# Reading an antibody interface with dTDP-4-dehydrorhamnose 3,5-epimerase

The starting design is an antibody Fv set against a lysine-rich face of bacterial dTDP-4-dehydrorhamnose 3,5-epimerase. All structures and binding outcomes here come from computation, not experiment.

Target sequence: MKFKSLNISGVYKIIPKKLKDTRGFFLRNICEKILKKNKINFNVKQCNLSFNKKKFTFRGFHYSTNKHQENKILCVVNGKIENHIIDLRKNSKTFLKKTKVILDSKNNNLIYIPSGCANGFLTLENDTLVHYYMDNFFSENSKVYKGFRFDDPLFTIKFRKQPLIISKKDKEYKNITLY

Starting design: VH: DVQLQESGPSLVKPSQTLSLTCSVTGDSVALGMWSWIRKFPGNRLEYMGYVYFSGRTKYNPSLKSRISITRDTSKNQYYLDLNSVTTEDTATYYCANGDLEYWGQGTLVTVSA VL: DIVLTQSPATLSVTPGNSVSLSCRASQSVSDQLHWYQQKSHESPRLLIKYESERASGIPSRFRGRGRGTRFRLSINSVETEDFGMYFCQQDEGDLDTFGGGTKLEIK

Structure prediction before any mutation:
């Protein structure tokens, strides 16, 4: 299992080791022992599935406030996504940096996203199934979750395709305000 | 199958405007990101800019106000205009999609008096 | 702008030998580093995307590796069809940029 740094501090692309035989392959998707050896203290509390019937479905941008720490690991079980991350941690040396990672069911790569980074993804295939792990429970206090528009002019995110399907909630976000 | 095809003049005089068309099949100009790239004699590639599905454009600062990239979504085409050309603009011009996976065949444009 | 510096400018090799081409970025590009091949009178052809992922139909003798600012393209057991220009390209910045290229030629 390899861990590659990206241009946002604490964000890692995780490349699992596949053990192949005539039946297919086996890989460890999440292993807390391996994560800890790589200085990632991530204890799984909740796992979620996001099924996206149509390509060019966008979800985001979402982040949690400092009052609710929630690190995430994402992978794609079926299909393909263009995953975008923006560093909103004010004390980070990479504050306001953005990065893009392609995740799909062929490479089986994962992305580790620290709390305080915003995340959004655009599906590039129909029937895309995203599986992600959280090291905290989903908070029922909606005020700990924030979002902003996919087309926010501050970041000029480049999408491969126009997002065609966006929830009402995600469409109603405003552009981000930095104080 | 995404295909891109450049068309336009092969010879342009100095101080004139170079105008090229990219025709796209197998994908929609209205919904994507579409680029122009050129290759100079001596094999240097230069990314010129793009037009985005919102209509937003972004241009190489080296081309500043000389460049314009536009589109006609009803024809599924997008265009390059490069104003006030000099012999330094002699190059092979390519259109390509936003992630530079699909390229046109390229068209050589010579700027000569 | 993110500057990509390729070295060497020219690489002469006997078919069957292996080579390695370098690309250095002026700042981190994460994994947003891609490699293209361009033969005479052809359009650029995508070889490697996202640092190490081979594009569809690319032979396994082409391998990409690197991280951050330092990237390499390896070609194991060069074949006669492999001679031509090789470019790295990044799309992490606001605009894409290309390296200056490496010419792979027969020794």
């Amino acid at each position: 299992m390899k861990f590659k740094s990206l241009n946002i501090s604490g964000v890692y692309k995780i490349i699992p080791k596949k053990l192949k035989d005539t039946r297919g392959f086996f890989l460890r998707n999440i292993c807390e022992k391996i994560l800890k050896k790589n200085k990632i203290n991530f204890n799984v509390k909740q796992c979620n599935l996001s099924f996206n019937k149509k390509k060019f479905t966008f979800r985001g941008f979402h982040y949690s406030t400092n009052k609710h720490q929630e690190n995430k690991i994402l992978c794609v079980v079926n299909g393909k996504i263009e995953n975008h991350i923006i560093d909103l941690r004010k004390n980070s040396k990479t504050f306001l940096k953005k990065t893009k990672v392609i995740l799909d069911s062929k490479n089986n790569n994962l992305i580790y996203i620290p709390s305080g980074c915003a995340n959004g993804f655009l599906t590039l295939e129909n029937d895309t199934l995203v599986h992600y792990y959280m090291d905290n429970f989903f908070s029922e206090n909606s005020k700990v979750y924030k979002g902003f528009r996919f087309d926010d002019p501050l970041f000029t995110i480049k999408f491969r395709k126009q997002p065609l399907i966006i929830s009402k909630k995600d469409k109603e976000y405003k552009n981000i305000t930095l104080y | 199958d995404v295909q891109l095809q450049e068309s336009g003049p092969s010879l342009v005089k100095p101080s004139q405007t170079l105008s090229l068309t990219c025709s796209v099949t197998g994908d929609s100009v209205a919904l994507g990101m579409w680029s122009w790239i050129r290759k100079f004699p001596g094999n240097r590639l230069e990314y010129m800019g793009y037009v985005y599905f919102s209509g937003r454009t972004k241009y190489n600062p080296s081309l500043k106000s000389r460049i314009s990239i536009t589109r006609d979504t009803s024809k599924n085409q997008y265009y390059l205009d490069l104003n006030s050309v000099t012999t330094e603009d002699t190059a092979t011009y390519y259109c390509a999609n936003g992630d530079l996976e699909y390229w046109g065949q390229g068209t050589l444009v010579t700027v000569s008096a | 702008d993110i500057v990509l510096t390729q070295s060497p400018a020219t690489l002469s090799v006997t078919p069957g030998n292996s080579v390695s081409l370098s690309c250095r970025a002026s700042q981190s590009v994460s994994d947003q580093l891609h490699w293209y091949q361009q033969k005479s009178h052809e359009s650029p052809r995508l070889l490697i995307k996202y640092e190490s992922e081979r594009a569809s139909g690319i032979p396994s003798r082409f391998r990409g590796r690197g991280r951050g600012t330092r990237f390499r393209l390896s070609i194991n057991s060069v074949e006669t069809e492999d001679f031509g220009m090789y470019f790295c390209q990044q799309d992490e910045g606001d605009l894409d940029t290309f390296g200056g290229g490496t010419k792979l030629e027969i020794k």

Residues are numbered sequentially along each chain. The heavy chain lies along the target's loop from Ile157 to Pro163. The light chain meets the target's strand around Lys100 and its N-terminal residues, including Lys4, Asn7 and Lys13. Each mutant is compared with the template, the best design so far.

## 1. Heavy-chain Met33

What happens when Met33, in CDR-H1, changes to Tyr?

Result: The mutant is predicted to bind better and becomes the template. Methionine packs against target Lys158, while tyrosine also reaches Arg160. A broad ring probably suits these long side chains, outweighing a lost backbone hydrogen bond from light-chain Gly93 to target Lys158.

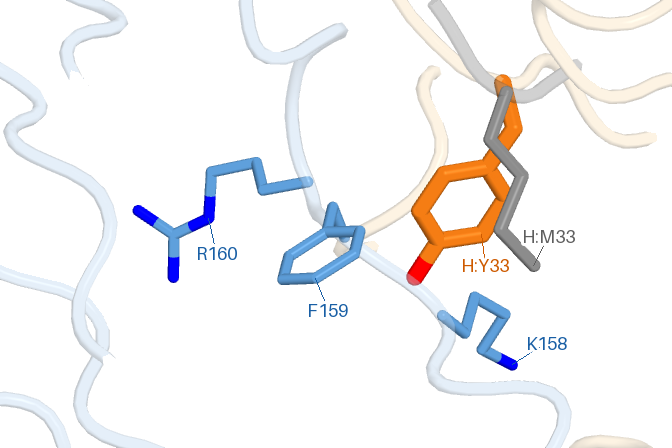
Heavy-chain Met33 to Tyr beside target Lys158, Phe159 and Arg160, with the old side chain gray, the new one orange and the target blue. These views use one predicted model apiece and draw its polar contacts as dashes; the description keeps to bonds found in a majority of the models.

## 2. Heavy-chain Leu31

How does Leu31 to Ile, in CDR-H1, fare?

Result: A predicted loss. Leucine makes a backbone hydrogen bond with target Gln162 and packs against Gln162 and Leu164. Isoleucine touches Lys161 instead, and heavy-chain Tyr33 loses target Arg160. Branching nearer the backbone may disturb the loop's fit.

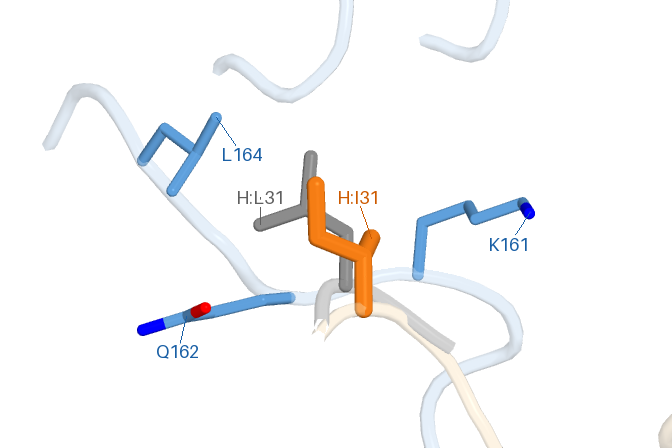
Heavy-chain Leu31 to Ile near target Lys161, Gln162 and Leu164.

## 3. Light-chain Gln32

What follows from Gln32 to Asn in CDR-L1?

Result: The modelled interface improves greatly, and this mutant becomes the template. Both amides pack against target Lys100 and hydrogen-bond to its backbone. The shorter one may let the partners settle closer: heavy-chain Arg56 gains target Thr156, and light-chain Ser28 and Glu92 gain contacts with target Asn7 and Thr99, respectively.

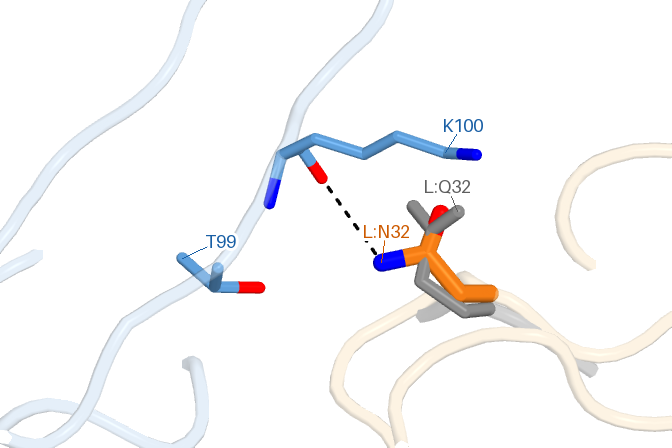
Light-chain Gln32 to Asn beside target Thr99 and Lys100.

## 4. Light-chain Ser28, Asp31 and Asp94

What do Ser28 to Ala, Asp31 to Tyr and Asp94 to Trp do together?

Result: A large predicted loss. The aspartates give up salt bridges to target Lys13 and Lys98. Tyr31 packs against target Lys13 and Val101 and bonds to Ile102's backbone, but Ala28 and Trp94 make no lasting contact. Lost charge pairing is a plausible cause, though no replacement is isolated.

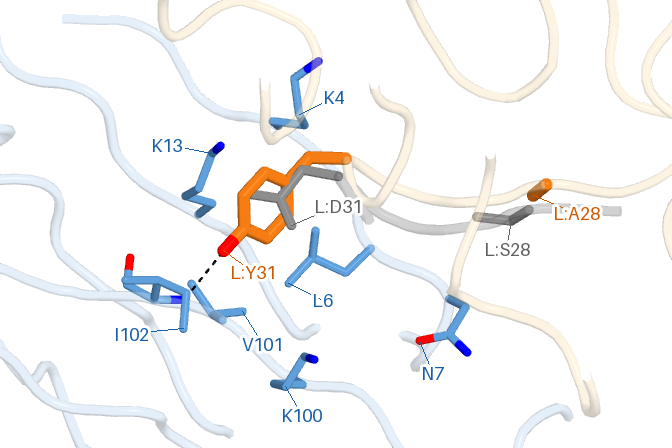
Light-chain Asp31 to Tyr and Ser28 to Ala near target Asn7, Lys13, Val101 and Ile102.

## 5. Light-chain Glu92

Where does Glu92 to Leu, in CDR-L3, lead?

Result: Predicted binding is about unchanged, and the template stays. Leucine keeps the packing against target Thr99 but drops the hydrogen bonds to Asn7 and Thr99, suggesting that they add little overall.

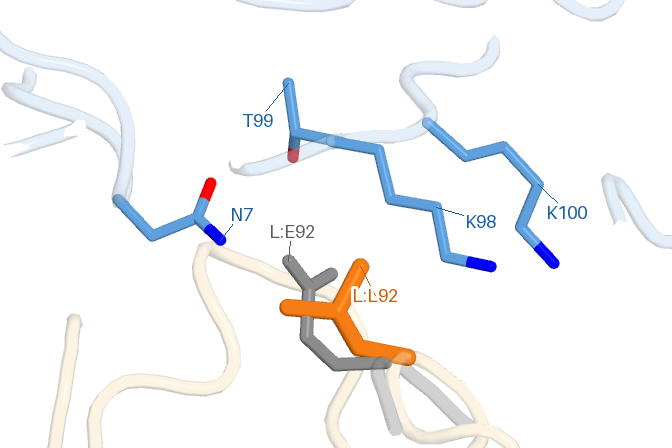
Light-chain Glu92 to Leu beside target Asn7 and Thr99.

## 6. Light-chain Ser30

What is the effect of Ser30 to Arg in CDR-L1?

Result: The mutant is predicted to bind far worse, with no reliable placement on the target. Serine sits against target Leu6 and hydrogen-bonds to Asn7 and Thr99. Arginine may be too large here, and it brings positive charge toward a lysine-rich surface.

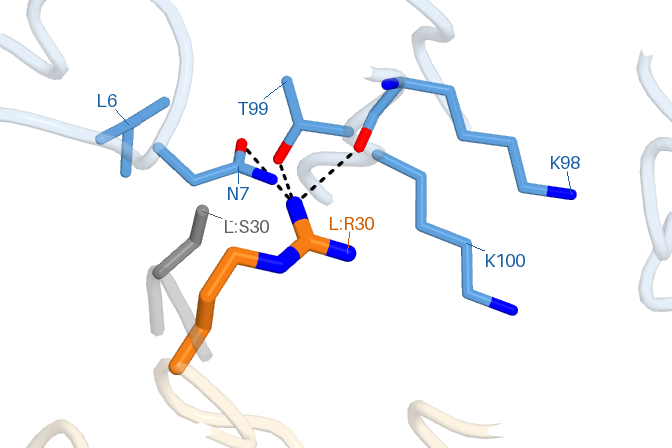
Light-chain Ser30 to Arg near target Leu6, Asn7 and Thr99.

## 7. Heavy-chain Tyr50

What comes of Tyr50 to Ala in CDR-H2?

Result: The modelled interface deteriorates sharply, and the binding position becomes uncertain. Tyrosine packs against target Lys158, likely providing support that alanine's methyl group cannot.

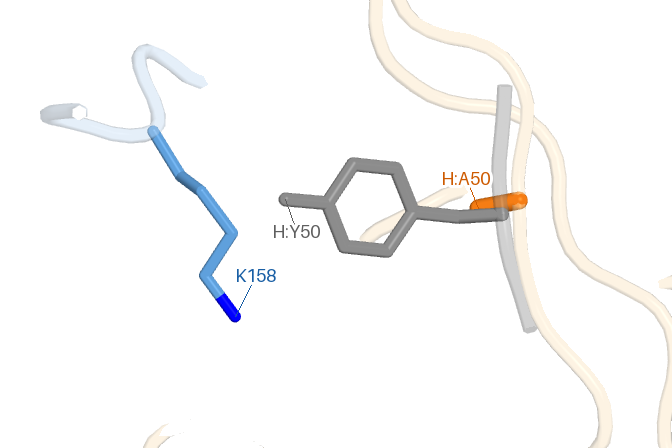
Heavy-chain Tyr50 to Ala, overlaid on the template's pose beside target Lys158.

## 8. Heavy-chain Tyr52

How does Tyr52 to Val, in CDR-H2, compare?

Result: A large predicted loss. Tyrosine packs against target Lys158 and hydrogen-bonds to the backbone of Ile157 and Phe159. Valine, short and nonpolar, keeps no stable contact.

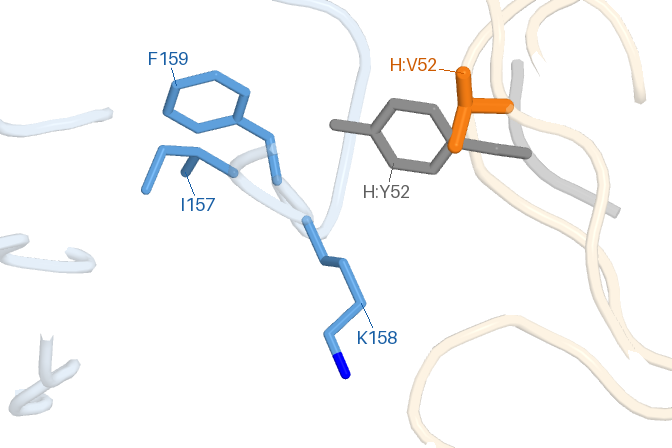
Heavy-chain Tyr52 to Val near target Ile157, Lys158 and Phe159.

## 9. Heavy-chain Tyr33 and Arg56, light-chain Ser30

What happens with heavy-chain Tyr33 to Arg and Arg56 to Leu, plus light-chain Ser30 to Arg?

Result: This mutant is predicted to bind much worse and cannot be docked with confidence. The original heavy-chain residues pack against target Lys158 and Thr156. Arg30 alone already causes a comparable loss, so the other two replacements cannot be judged.

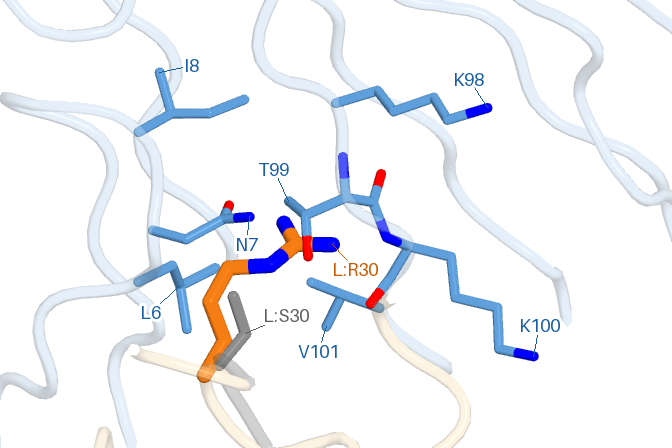
Light-chain Ser30 to Arg, overlaid on the template's pose near target Leu6, Asn7 and Thr99.

## 10. Heavy-chain Tyr33

What does Tyr33 to Asn do?

Result: The modelled interface deteriorates. Asparagine still packs against target Lys158 and even adds a hydrogen bond to Phe159's backbone. These contacts do not explain the loss, though the ring's broader surface may matter.

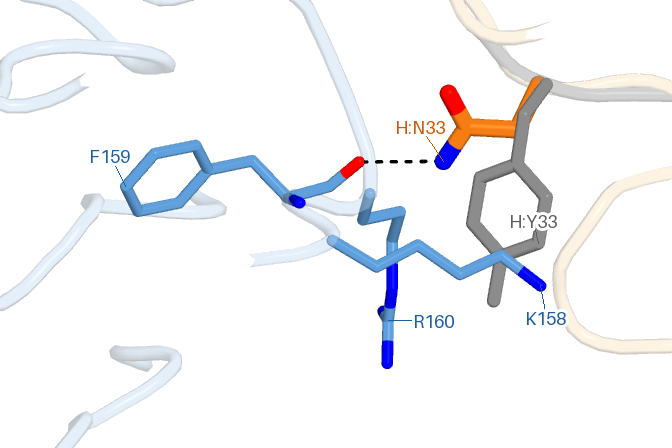
Heavy-chain Tyr33 to Asn beside target Lys158, Phe159 and Arg160.

## 11. Light-chain Tyr50

What follows from Tyr50 to Asp in CDR-L2?

Result: Predicted binding falls steeply. Tyrosine packs against target Ile102 and hydrogen-bonds to Arg160, whereas aspartate only grazes Ile102. Even on this positive face, a short acid seems a poor substitute for a ring covering a hydrophobic residue.

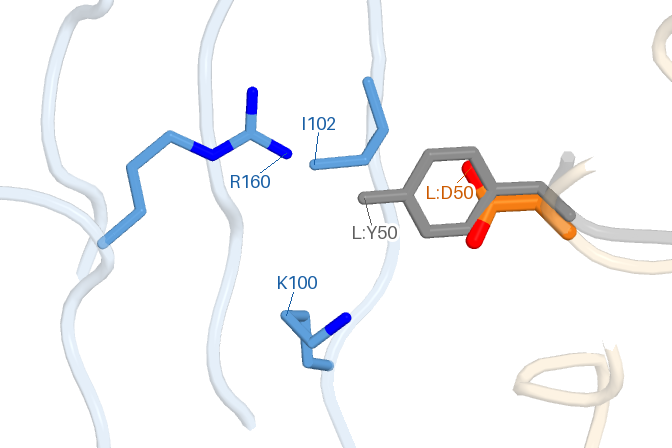
Light-chain Tyr50 to Asp near target Lys100, Ile102 and Arg160.

## 12. Heavy-chain Gly32 and Lys58, light-chain Ser30

How do heavy-chain Gly32 to Ala and Lys58 to Ile fare alongside light-chain Ser30 to Gly?

Result: A predicted gain, and all three enter the template. Ala32 packs against target Lys161, which glycine only brushed. Position 58 makes no lasting contact either way, and Gly30 gives up serine's hydrogen bonds. Light-chain Asp91 and Asp94 gain hydrogen bonds to target Lys158 and Thr156, respectively. The credit cannot be assigned to any one replacement.

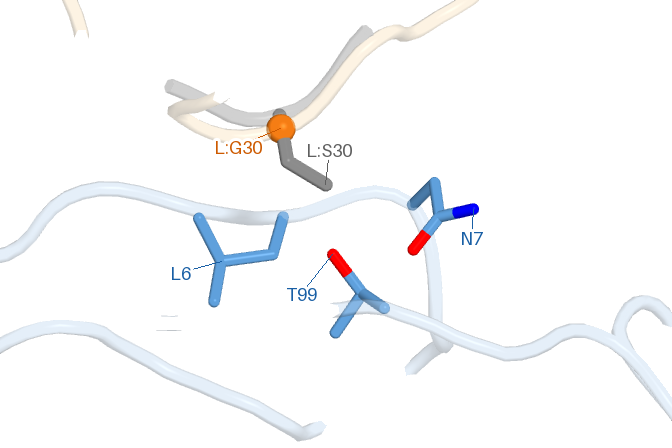
Light-chain Ser30 to Gly near target Leu6, Asn7 and Thr99.

## 13. Heavy-chain Tyr52

What is the effect of Tyr52 to Arg?

Result: The mutant is predicted to bind far worse. Arginine merely skims target Thr156, losing tyrosine's packing and hydrogen bonds, and heavy-chain Arg56 loses target Thr156 and Ile157. Length and hydrogen-bonding ability apparently cannot replace the ring's fit.

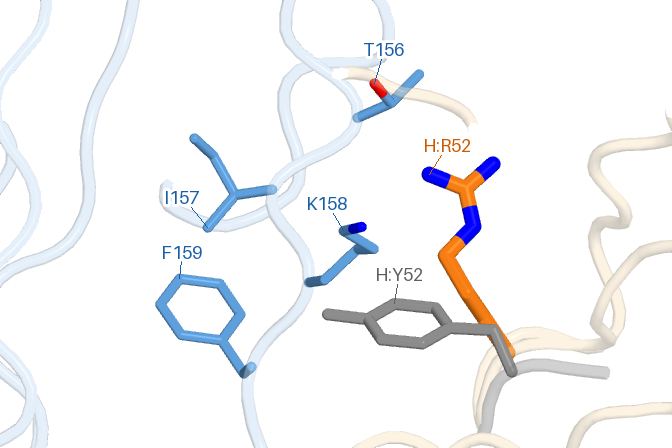
Heavy-chain Tyr52 to Arg near target Thr156, Ile157, Lys158 and Phe159.

## 14. Heavy-chain Tyr33, Tyr52 and Phe53

Where do Tyr33 to Ser, Tyr52 to Glu and Phe53 to Leu lead together?

Result: The modelled interface deteriorates greatly. The three rings cover target Lys158 to Pro163, but their replacements all gather at Gln162 as the antibody shifts. Heavy-chain Asp27 loses its salt bridge to target Lys161, and heavy-chain Leu31 loses target Gln162. The rings probably hold the loop in register, though their shares are not separated here.

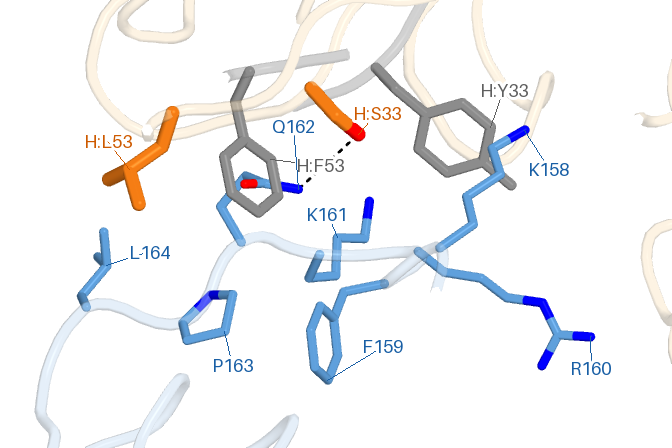
Heavy-chain Phe53 to Leu and Tyr33 to Ser along target Lys158 to Leu164.

## 15. Heavy-chain Tyr33

What comes of Tyr33 to Phe?

Result: Predicted binding holds about level, and the template keeps tyrosine. Both rings pack against target Lys158, Phe159 and Arg160, so the hydroxyl appears dispensable.

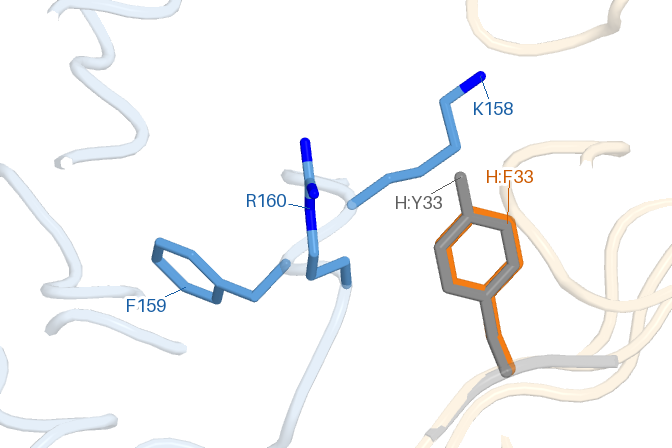
Heavy-chain Tyr33 to Phe beside target Lys158, Phe159 and Arg160.

## 16. Heavy-chain Tyr52

How does Tyr52 to Met compare?

Result: A predicted loss. Methionine makes only glancing contact with target Thr156 and Ile157, and heavy-chain Tyr33 and Arg56 lose contacts too. Flexible hydrophobic bulk seems unable to reproduce tyrosine's packing and its bonds to the target backbone.

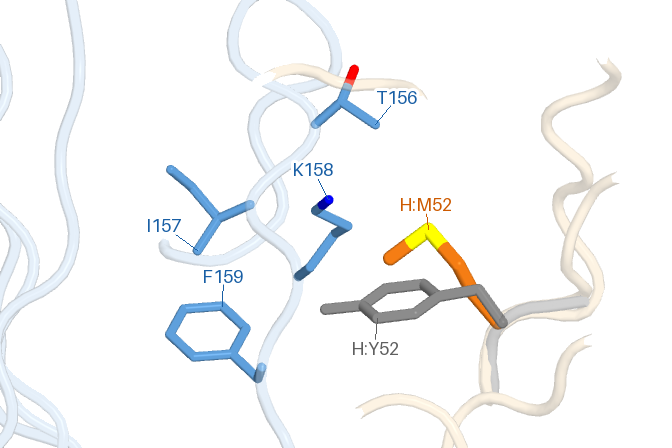
Heavy-chain Tyr52 to Met near target Thr156, Ile157, Lys158 and Phe159.

## What the target wants

The best design comes from mutant 12 and is predicted to bind far better than the start, with a confidently modelled interface. It carries heavy-chain Gly32 to Ala, Met33 to Tyr and Lys58 to Ile, with light-chain Ser30 to Gly and Gln32 to Asn.

Final design: VH: DVQLQESGPSLVKPSQTLSLTCSVTGDSVALAYWSWIRKFPGNRLEYMGYVYFSGRTIYNPSLKSRISITRDTSKNQYYLDLNSVTTEDTATYYCANGDLEYWGQGTLVTVSA VL: DIVLTQSPATLSVTPGNSVSLSCRASQSVGDNLHWYQQKSHESPRLLIKYESERASGIPSRFRGRGRGTRFRLSINSVETEDFGMYFCQQDEGDLDTFGGGTKLEIK

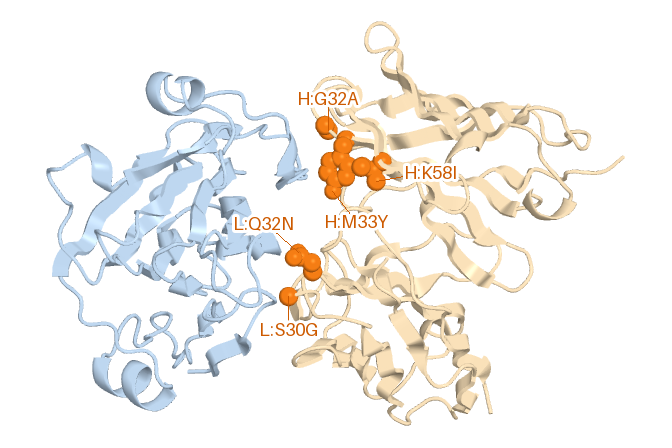
The final complex, with the target pale blue, the binder pale orange and the side chains that differ from the start as orange spheres.

The predictions favor aromatic rings around target Lys158: Tyr or Phe at heavy-chain 33, and Tyr at heavy-chain 50 and 52, the last also bonding to the target backbone. Heavy-chain Leu31 and Phe53 cover the loop's far end, though Phe53 is never tested alone. In the light chain, they favor Tyr50 over target Ile102, the short amide Asn32 at target Lys100, and a small residue at position 30. Light-chain 92 accepts Glu or Leu.

Acidic side chains pair with the surrounding positive charges: heavy-chain Asp27 and Asp99 with target Lys161 and Arg160, and light-chain Asp31, Glu51, Asp91, Asp94 and Asp96 with target Lys13, Lys4, Lys100, Lys98 and Lys158, respectively. Their individual worth is untested.

The predictions argue against Arg at light-chain 30, Ile at heavy-chain 31, and trading the interface tyrosines for nonaromatic side chains, even ones that offer a hydrogen bond or a complementary charge.